# Side-chain swaps in a minibinder for a DUF5615 domain-containing protein

The target is a bacterial DUF5615 domain-containing protein.

Target sequence: MKLLLDQGLPRSASTLLSAKGIDTIHVGEIGLSSAQDREILEKAGENGYVVVTLDADFHTLLAFTEAVYPSVIRIRIEGLRAEALTNLLVNTITECEQDLIEGSAVIIEPHRIRLRRLPLLNSI

Starting minibinder: MELKFPENGKITAEEKEGKNTYKIRLISKDNFYKLILEANKGKYYAIILPGKEKKEVYKILKNLSKKELKEFEKVLKKLQ

Folding the sequences together gives this model.
């Protein structure tokens, strides 16, 4: 499993996650610091990345396009530093690995993780 | 509502409402509970609850009575 960290996340987290055995890059490492969210999703899909982000725009794009990949993890916890972010993502991957492989939109909240299998549909 | 929580393992139930079938799984792992709702046509929704406190699971279940998830609560009540 490979992670692509969006611009709002610390670059140093990619090093910390990689040191824990989770192949991780930051958008700044591949020249996507100024890229639109659509372009980031396309690159992630092409290269088998799970996108990690702080904002809702990736989930909105997945819903609009009814995409089945890539998986996206949205973090709704404020004030995370790189070490706390790293631990959070390691735990999330441990708990959701198969869901992320199969294609899921994941939301991490302070006391729970919610996920929906892609494509995002309007009703259950 | 009172659920039988497995110590390690899962409980599965199925419910049919009209043409929709709902499958509910409550999975108990070492360090978390995972509550899964599957509907026909491949819709899959899950909530992962860190820790092993049953009170937190009941609290989450009460909060799932929102409009889009109210059938989920009804099915869980029938599992009792």

Every structure and binding effect described here was computed rather than measured.

## Trial 1: L to M at position 37, Y to Q at 44, A to W at 46, I to Y at 47

Three of these swaps fell on the binder's fourth strand. Y44 touched the target's D99, L115 and R117, A46 paired backbones with L115, and I47 rested against R112. On the third strand, L37 had no steady target contact.

The predicted outcome for binding was a large loss. The variant could not be placed confidently on the target. Disturbed strand pairing is a plausible cause, though no single swap can be blamed.

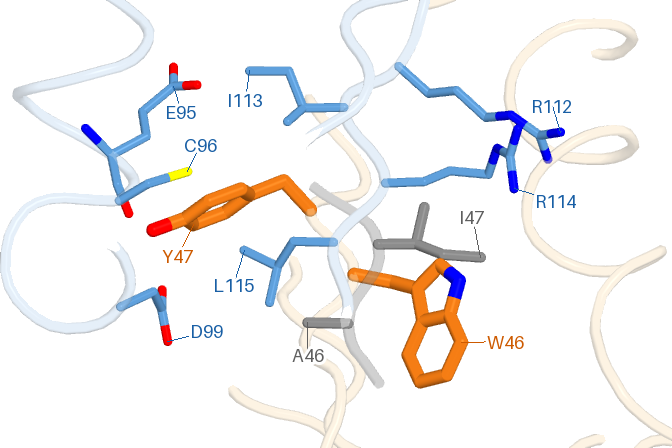
I to Y at 47 and A to W at 46, overlaid on the parent's pose near target D99, R112 and L115, with old side chains gray, new ones orange and target residues blue. Dashes in these pictures mark polar contacts in a single prediction; some don't hold up in repeat predictions, and the text doesn't count them.

## Trial 2: N to K at position 63

Lysine replaced an asparagine in the binder's first helix that had no lasting contact with the target. The predictions placed this variant far below the parent, still the starting design. No reliable bound arrangement emerged, and the contacts do not explain the drop.

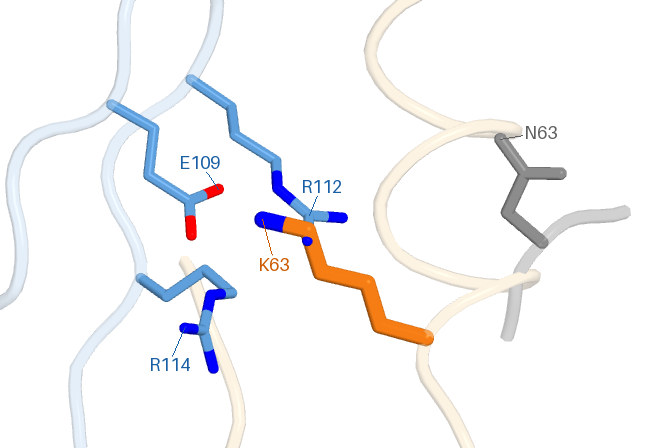
N to K at 63, overlaid on the parent's pose near target E109, R112 and R114.

## Trial 3: K to A at position 34

K34, on the binder's third strand, formed a salt bridge with the target's D99. With alanine there, predicted binding weakened sharply. The binder's placement became uncertain, probably because a methyl group offers neither the reach nor the charge to meet an acidic partner.

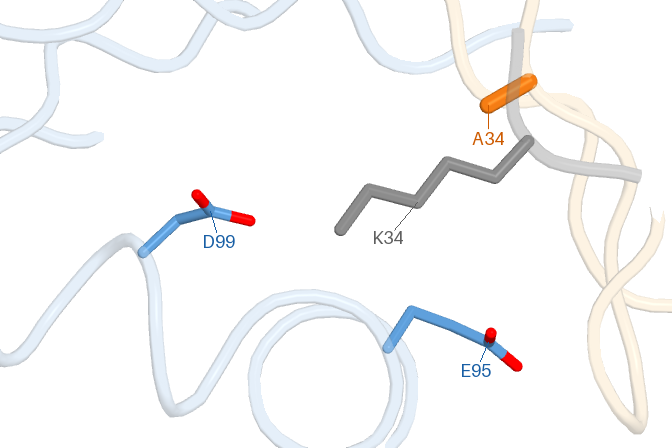
K to A at 34, with target E95 and D99.

## Trial 4: Y to I at position 22

Y22 sat on the binder's second strand, without a steady partner on the target. The computed binding outlook for isoleucine was negative. There was no dependable model of the complex, so the reason is unclear, though the ring may support the binder's own fold.

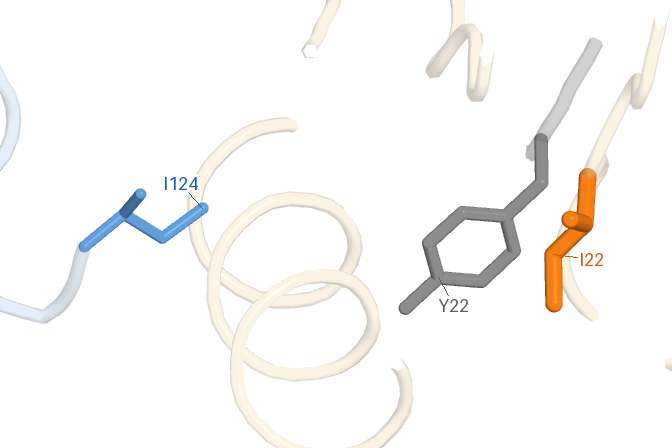
Y to I at 22, with target I124.

## Trial 5: I to N at position 60

In the binder's first helix, I60 only grazed the target's R112. The predicted result of swapping it for asparagine was a large improvement, and this variant became the parent.

N60 settled against the target's H111, and contacts changed elsewhere too. Binder K34 moved its salt bridge from target D99 to E95, while binder E68 gained one with target R114. Binder F32 left E95, and Y44 lost its hydrogen bond to D99. A small polar residue may suit this polar patch better, letting the whole interface adjust.

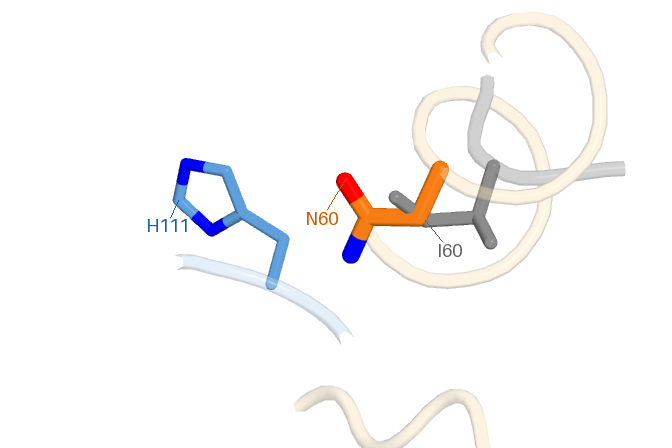
I to N at 60 beside target H111, with the old binder overlaid on the new pose.

## Trial 6: I to T at position 47

The binder's I47 lay against the target's R112. Modelling put the threonine variant below the parent. T47 still reached R112, but being smaller and more polar, it probably covered the hydrocarbon stretch of that arginine less well.

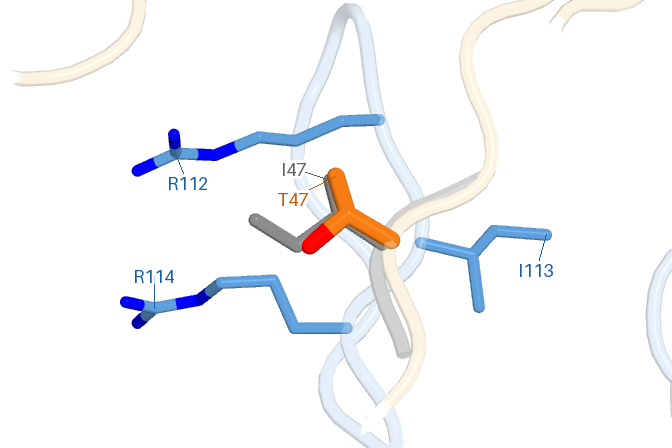
I to T at 47, with target R112, I113 and R114.

## Trial 7: K to H at position 34, K to F at 43, Y to I at 45, N to D at 63

In the parent, K34 paired with the target's E95 and Y45 leaned on its R116. The binder's loop residue K43 brushed target P119 and L121, and N63 just reached target R112.

With these swaps, expected binding fell steeply. No trustworthy complex was predicted. Losing the lysine at 34 is a reasonable suspect given trial 3, but the other swaps may have contributed.

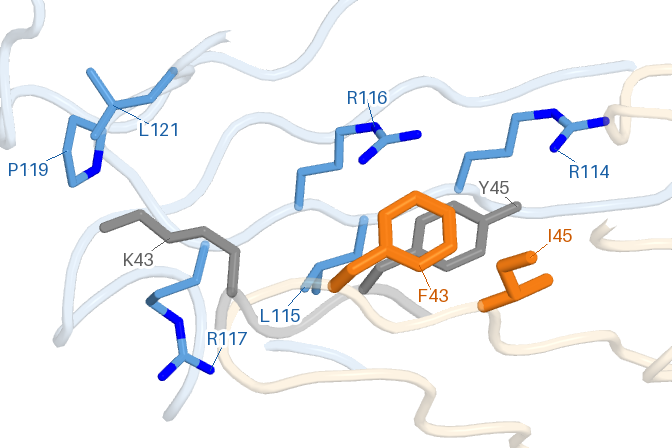
K to F at 43 and Y to I at 45, overlaid on the parent's pose near target R116, P119 and L121.

## Trial 8: Y to S at position 45

This swap removed the ring from binder Y45, which rested on the target's R116. The predicted binding outlook was positive, and serine was carried forward.

S45 kept the contact with R116, and binder I48 gained packing against target E95 relative to the parent. The ring was apparently unnecessary, and a smaller side chain may let the strand seat more comfortably.

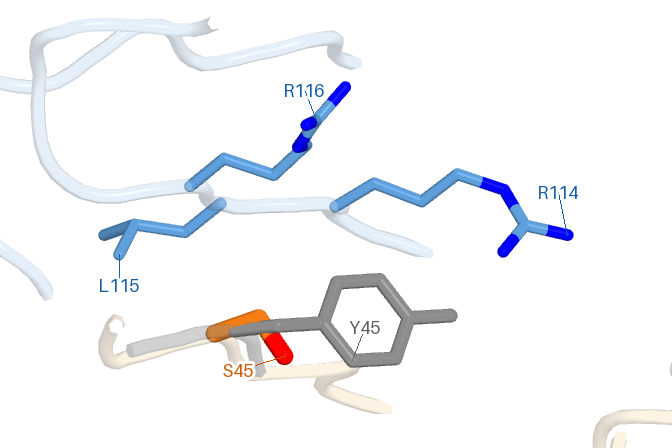
Y to S at 45, with target R114, L115 and R116.

## Trial 9: K to G at position 34

The binder's K34 lay along the target's E95 and formed a salt bridge with it. The computed effect of glycine was a large loss of binding.

G34 had no steady target contact, and binder I48 also came away from E95. Together with the alanine result, this suggests that a long, positive side chain matters here. Glycine may also loosen the strand.

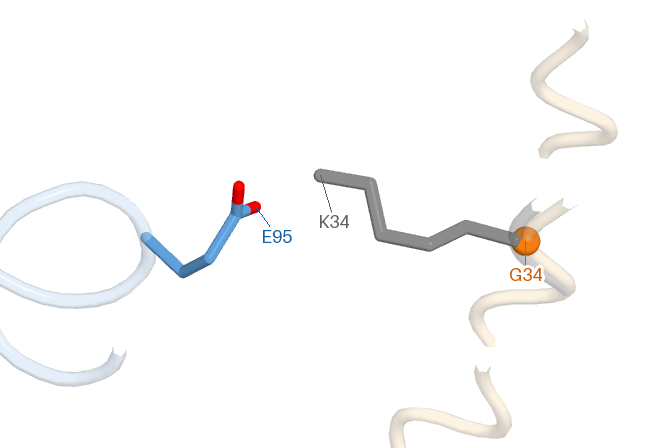
K to G at 34, with target E95.

## Trial 10: Y to P at position 44, I to V at 47, L to M at 49, N to S at 63

Binder Y44 lay against the target's L115 and R117 and shared a backbone hydrogen bond with R117. Binder I47 and L49 both touched target R112, which N63 only skimmed.

The predictions ranked this combination far below the parent. The binder shifted, none of the new residues held a steady contact, and N60 left the target's H111. Proline lacks a backbone NH and fits poorly in paired strands, making it a likely contributor, though it was not tested alone.

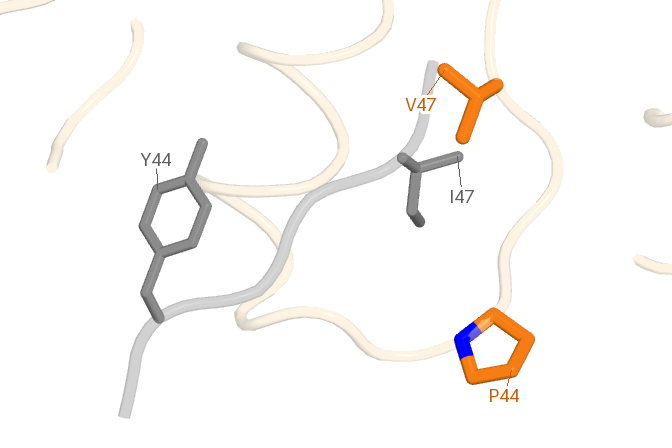
Y to P at 44 and I to V at 47, with the old binder overlaid on the new pose and no target residue close enough to draw.

## Trial 11: Y to D at position 44

Here Y44, the binder's partner for target L115 and R117, was the only residue changed. With aspartate, modelled binding became much weaker.

The backbone bond to R117 survived, but this position's packing disappeared. Elsewhere, binder A46 gained contact with L115, I48 lost target E95, and K43 came near the like-charged target R116. The ring's broad surface seems more useful here than a negative charge, even beside an arginine.

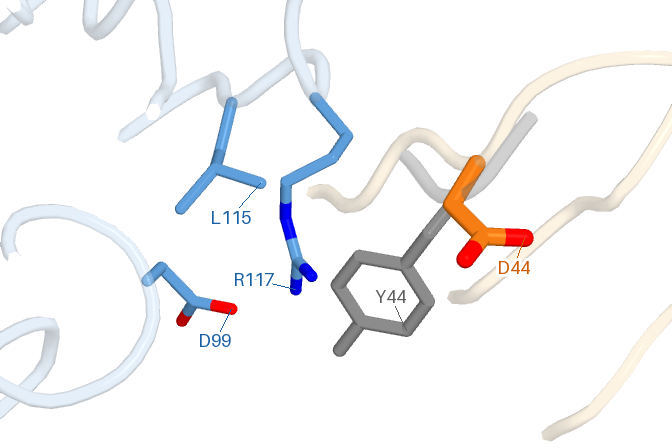
Y to D at 44, with target D99, L115 and R117.

## Trial 12: K to N at position 43, Y to H at 44, S to D at 45, P to Q at 50

Binder K43 touched target P119, Y44 covered target L115 and R117, and S45 met target R116. Farther along the strand, P50 grazed the target's H111 and R112.

The predicted outlook for this set was strongly negative. D45 gained a salt bridge with R116, and Q50 hydrogen-bonded to target N91. However, H44 kept only its backbone bond, N43 merely brushed R116, and binder I48 lost target E95. The new polar contacts probably could not make up for the missing packing.

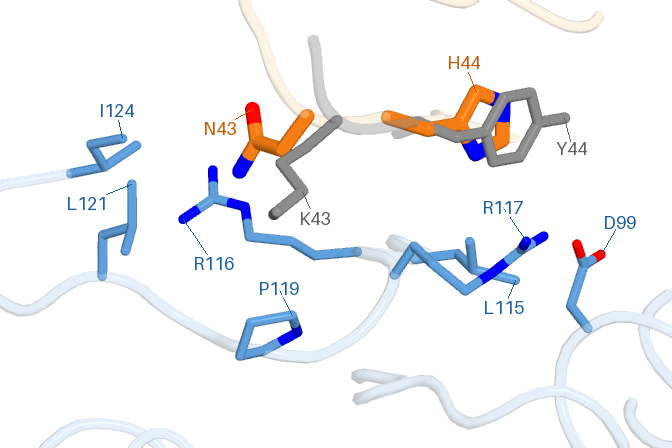
Y to H at 44 and K to N at 43, with target L115, R116, R117 and P119.

## Trial 13: P to F at position 50

Phenylalanine replaced the binder's P50, which had only glancing contact with target H111 and R112. The predicted outcome was essentially no change, so the parent stayed.

F50 lay against target H111, R112 and I113, and binder I47 reached target R114. The contacts do not explain why this extra packing brought no benefit.

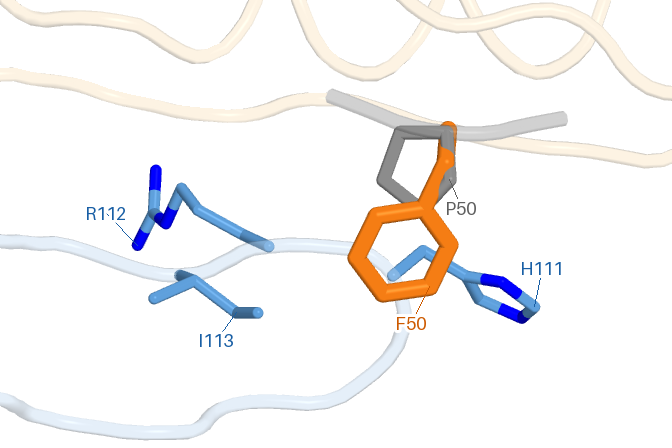
P to F at 50, with target H111, R112 and I113.

## Trial 14: A to W at position 46

The binder's A46 engaged the target's L115 through a backbone hydrogen bond. Computation placed the tryptophan variant far below the parent.

W46 kept that bond and added packing against L115 and target D99. A ring this large may crowd the seam where the strands meet, costing more than its contacts return.

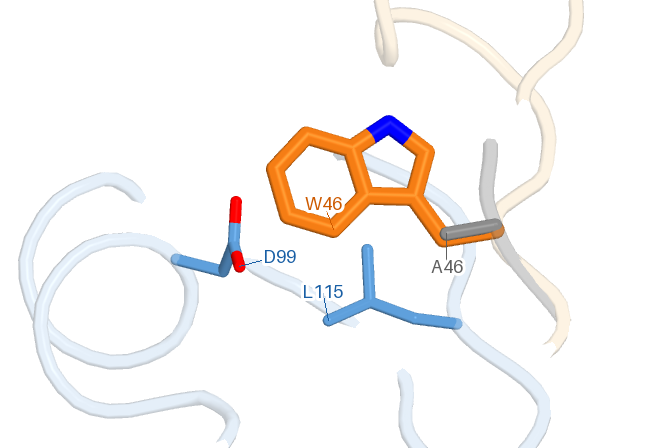
A to W at 46, with target D99 and L115.

## Trial 15: K to R at position 34, A to D at 46, P to T at 50, E to W at 68

Binder K34 formed a salt bridge with target E95, as did E68, in the second helix, with target R114. A46 paired with target L115, and P50 skimmed target H111 and R112.

With all four changed, predicted binding dropped heavily. The binder had no clear placement, leaving the cause open. A charge at the close-fitting position 46 or altered salt-bridge geometry at 34 could each have played a part.

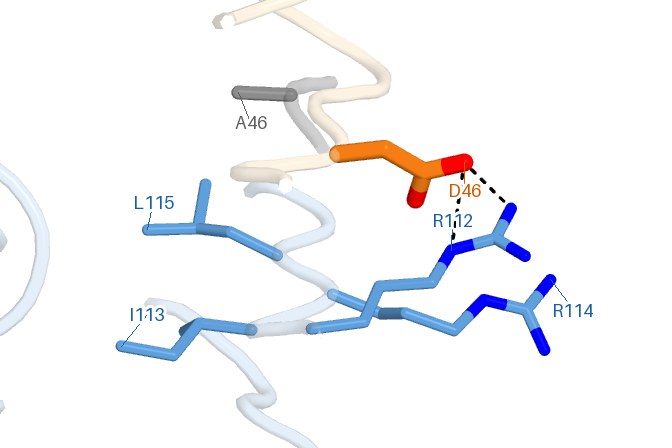
A to D at 46, with target R112, I113, R114 and L115.

## Trial 16: K to E at position 10, F to K at 32, P to Q at 50, N to K at 63

Neither K10, on the binder's first strand, nor F32, on its third, held a steady target contact. P50 lightly touched target H111 and R112, and N63 brushed R112.

The expected effect on binding was positive, and all four swaps entered the parent. Q50 hydrogen-bonded to target N91, while K63 lay against H111 and hydrogen-bonded to it. K32 just reached N91, and E10 had no steady partner. Binder I47 gained target R114 as I48 lost target E95.

The new hydrogen bonds may explain the gain, but no swap can be credited alone. Context seems to matter: K63 fared badly in trial 2, before the changes at 60 and 45.

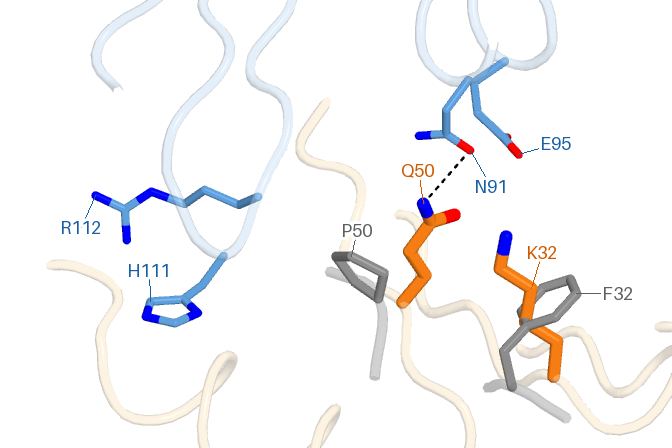
P to Q at 50 and F to K at 32, with target N91, E95, H111 and R112.

## Trial 17: K to N at position 43, A to S at 46, I to K at 48, N to L at 60

Binder K43 touched target P119, and N60 touched target H111. A46 and I48 paired backbones with the target's L115 and I113, respectively, with I48 also nestled against I113.

The modelled result was a large loss of binding. Both backbone pairings vanished, and only faint target contacts remained at these positions: N43 with R117, S46 with I113 and R114, K48 with H111 and R112, and L60 with H111. A charge at hydrophobic position 48, or a return to a greasy residue at 60, may have unseated the strand.

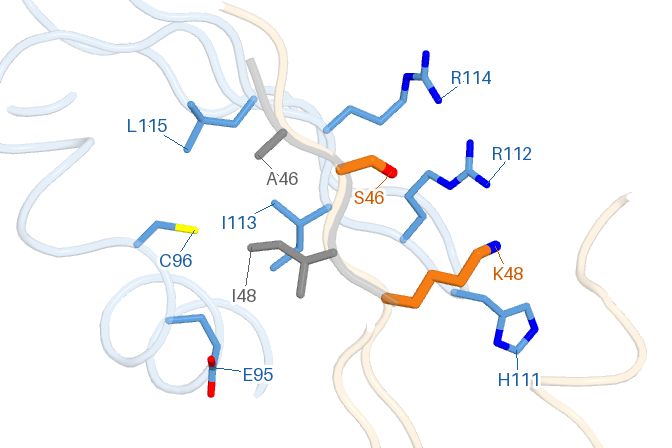
I to K at 48 and A to S at 46, with target E95, H111, R112, I113, R114 and L115.

## Trial 18: Y to I at position 44

Isoleucine offered a branched, nonpolar side chain where binder Y44 met the target's L115 and R117. The predictions put it far below the parent. No convincing complex emerged, suggesting that hydrophobicity alone cannot replace tyrosine's reach and flat face.

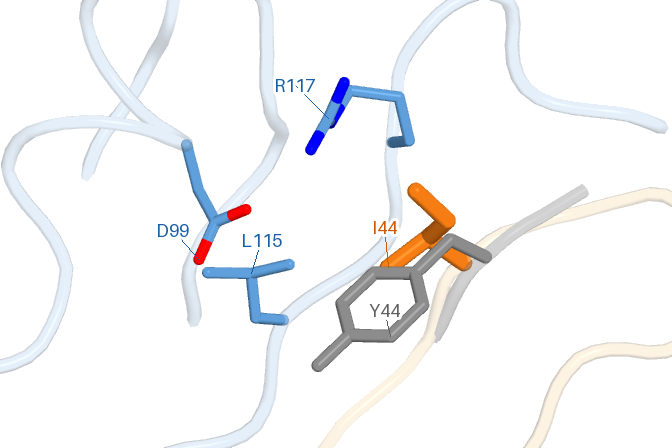
Y to I at 44, with target D99, L115 and R117.

## Trial 19: E to K at position 68

This swap reversed the charge of binder E68, the salt-bridge partner of target R114. With lysine, predicted binding held about steady, and the parent was kept.

K68 made no lasting target contact, and binder I47 also lost touch with R114. This salt bridge appears dispensable, perhaps because a flexible lysine can turn toward water at little cost.

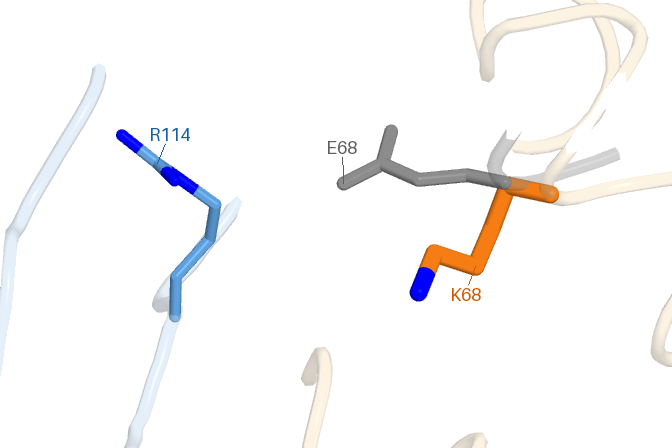
E to K at 68, with target R114.

## The highest-ranked design

The trial 16 variant was the overall best, with a confidently modelled interface and predicted binding far better than the start. It carried I to N at position 60, Y to S at 45, K to E at 10, F to K at 32, P to Q at 50 and N to K at 63.

Final sequence: MELKFPENGEITAEEKEGKNTYKIRLISKDNKYKLILEANKGKYSAIILQGKEKKEVYKNLKKLSKKELKEFEKVLKKLQ

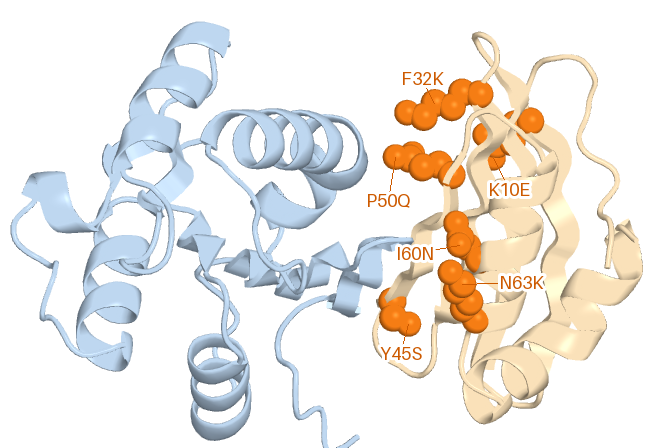
The whole final complex, with the target pale blue, the binder pale orange and side chains that differ from the start as orange spheres.

## What this target wants from a binder

The predictions favor a binder strand that pairs with the target's strand, with backbone hydrogen bonds from binder positions 44, 46 and 48 to target R117, L115 and I113. Along it, they favor tyrosine at 44, small residues at 45 and 46, and hydrophobic side chains at 47 to 49 against target R112, I113 and R114, although 48 and 49 were never varied alone.

Around that strand, they favor lysine at 34 to meet target E95 and polar asparagine at 60 beside target H111. Binder Q50 and K63 added hydrogen bonds to target N91 and H111, but were favored only as part of a group. Position 50 also tolerated phenylalanine, and 68 accepted either charge.

The predictions argue against removing the lysine at 34, replacing the tyrosine at 44, putting bulk at 46, or making 47 smaller and polar. They also advise care with residues that have no steady target contact, such as binder Y22. Added contacts were no guarantee of better predicted binding, so the strand pairing and the side chains that support it should come first.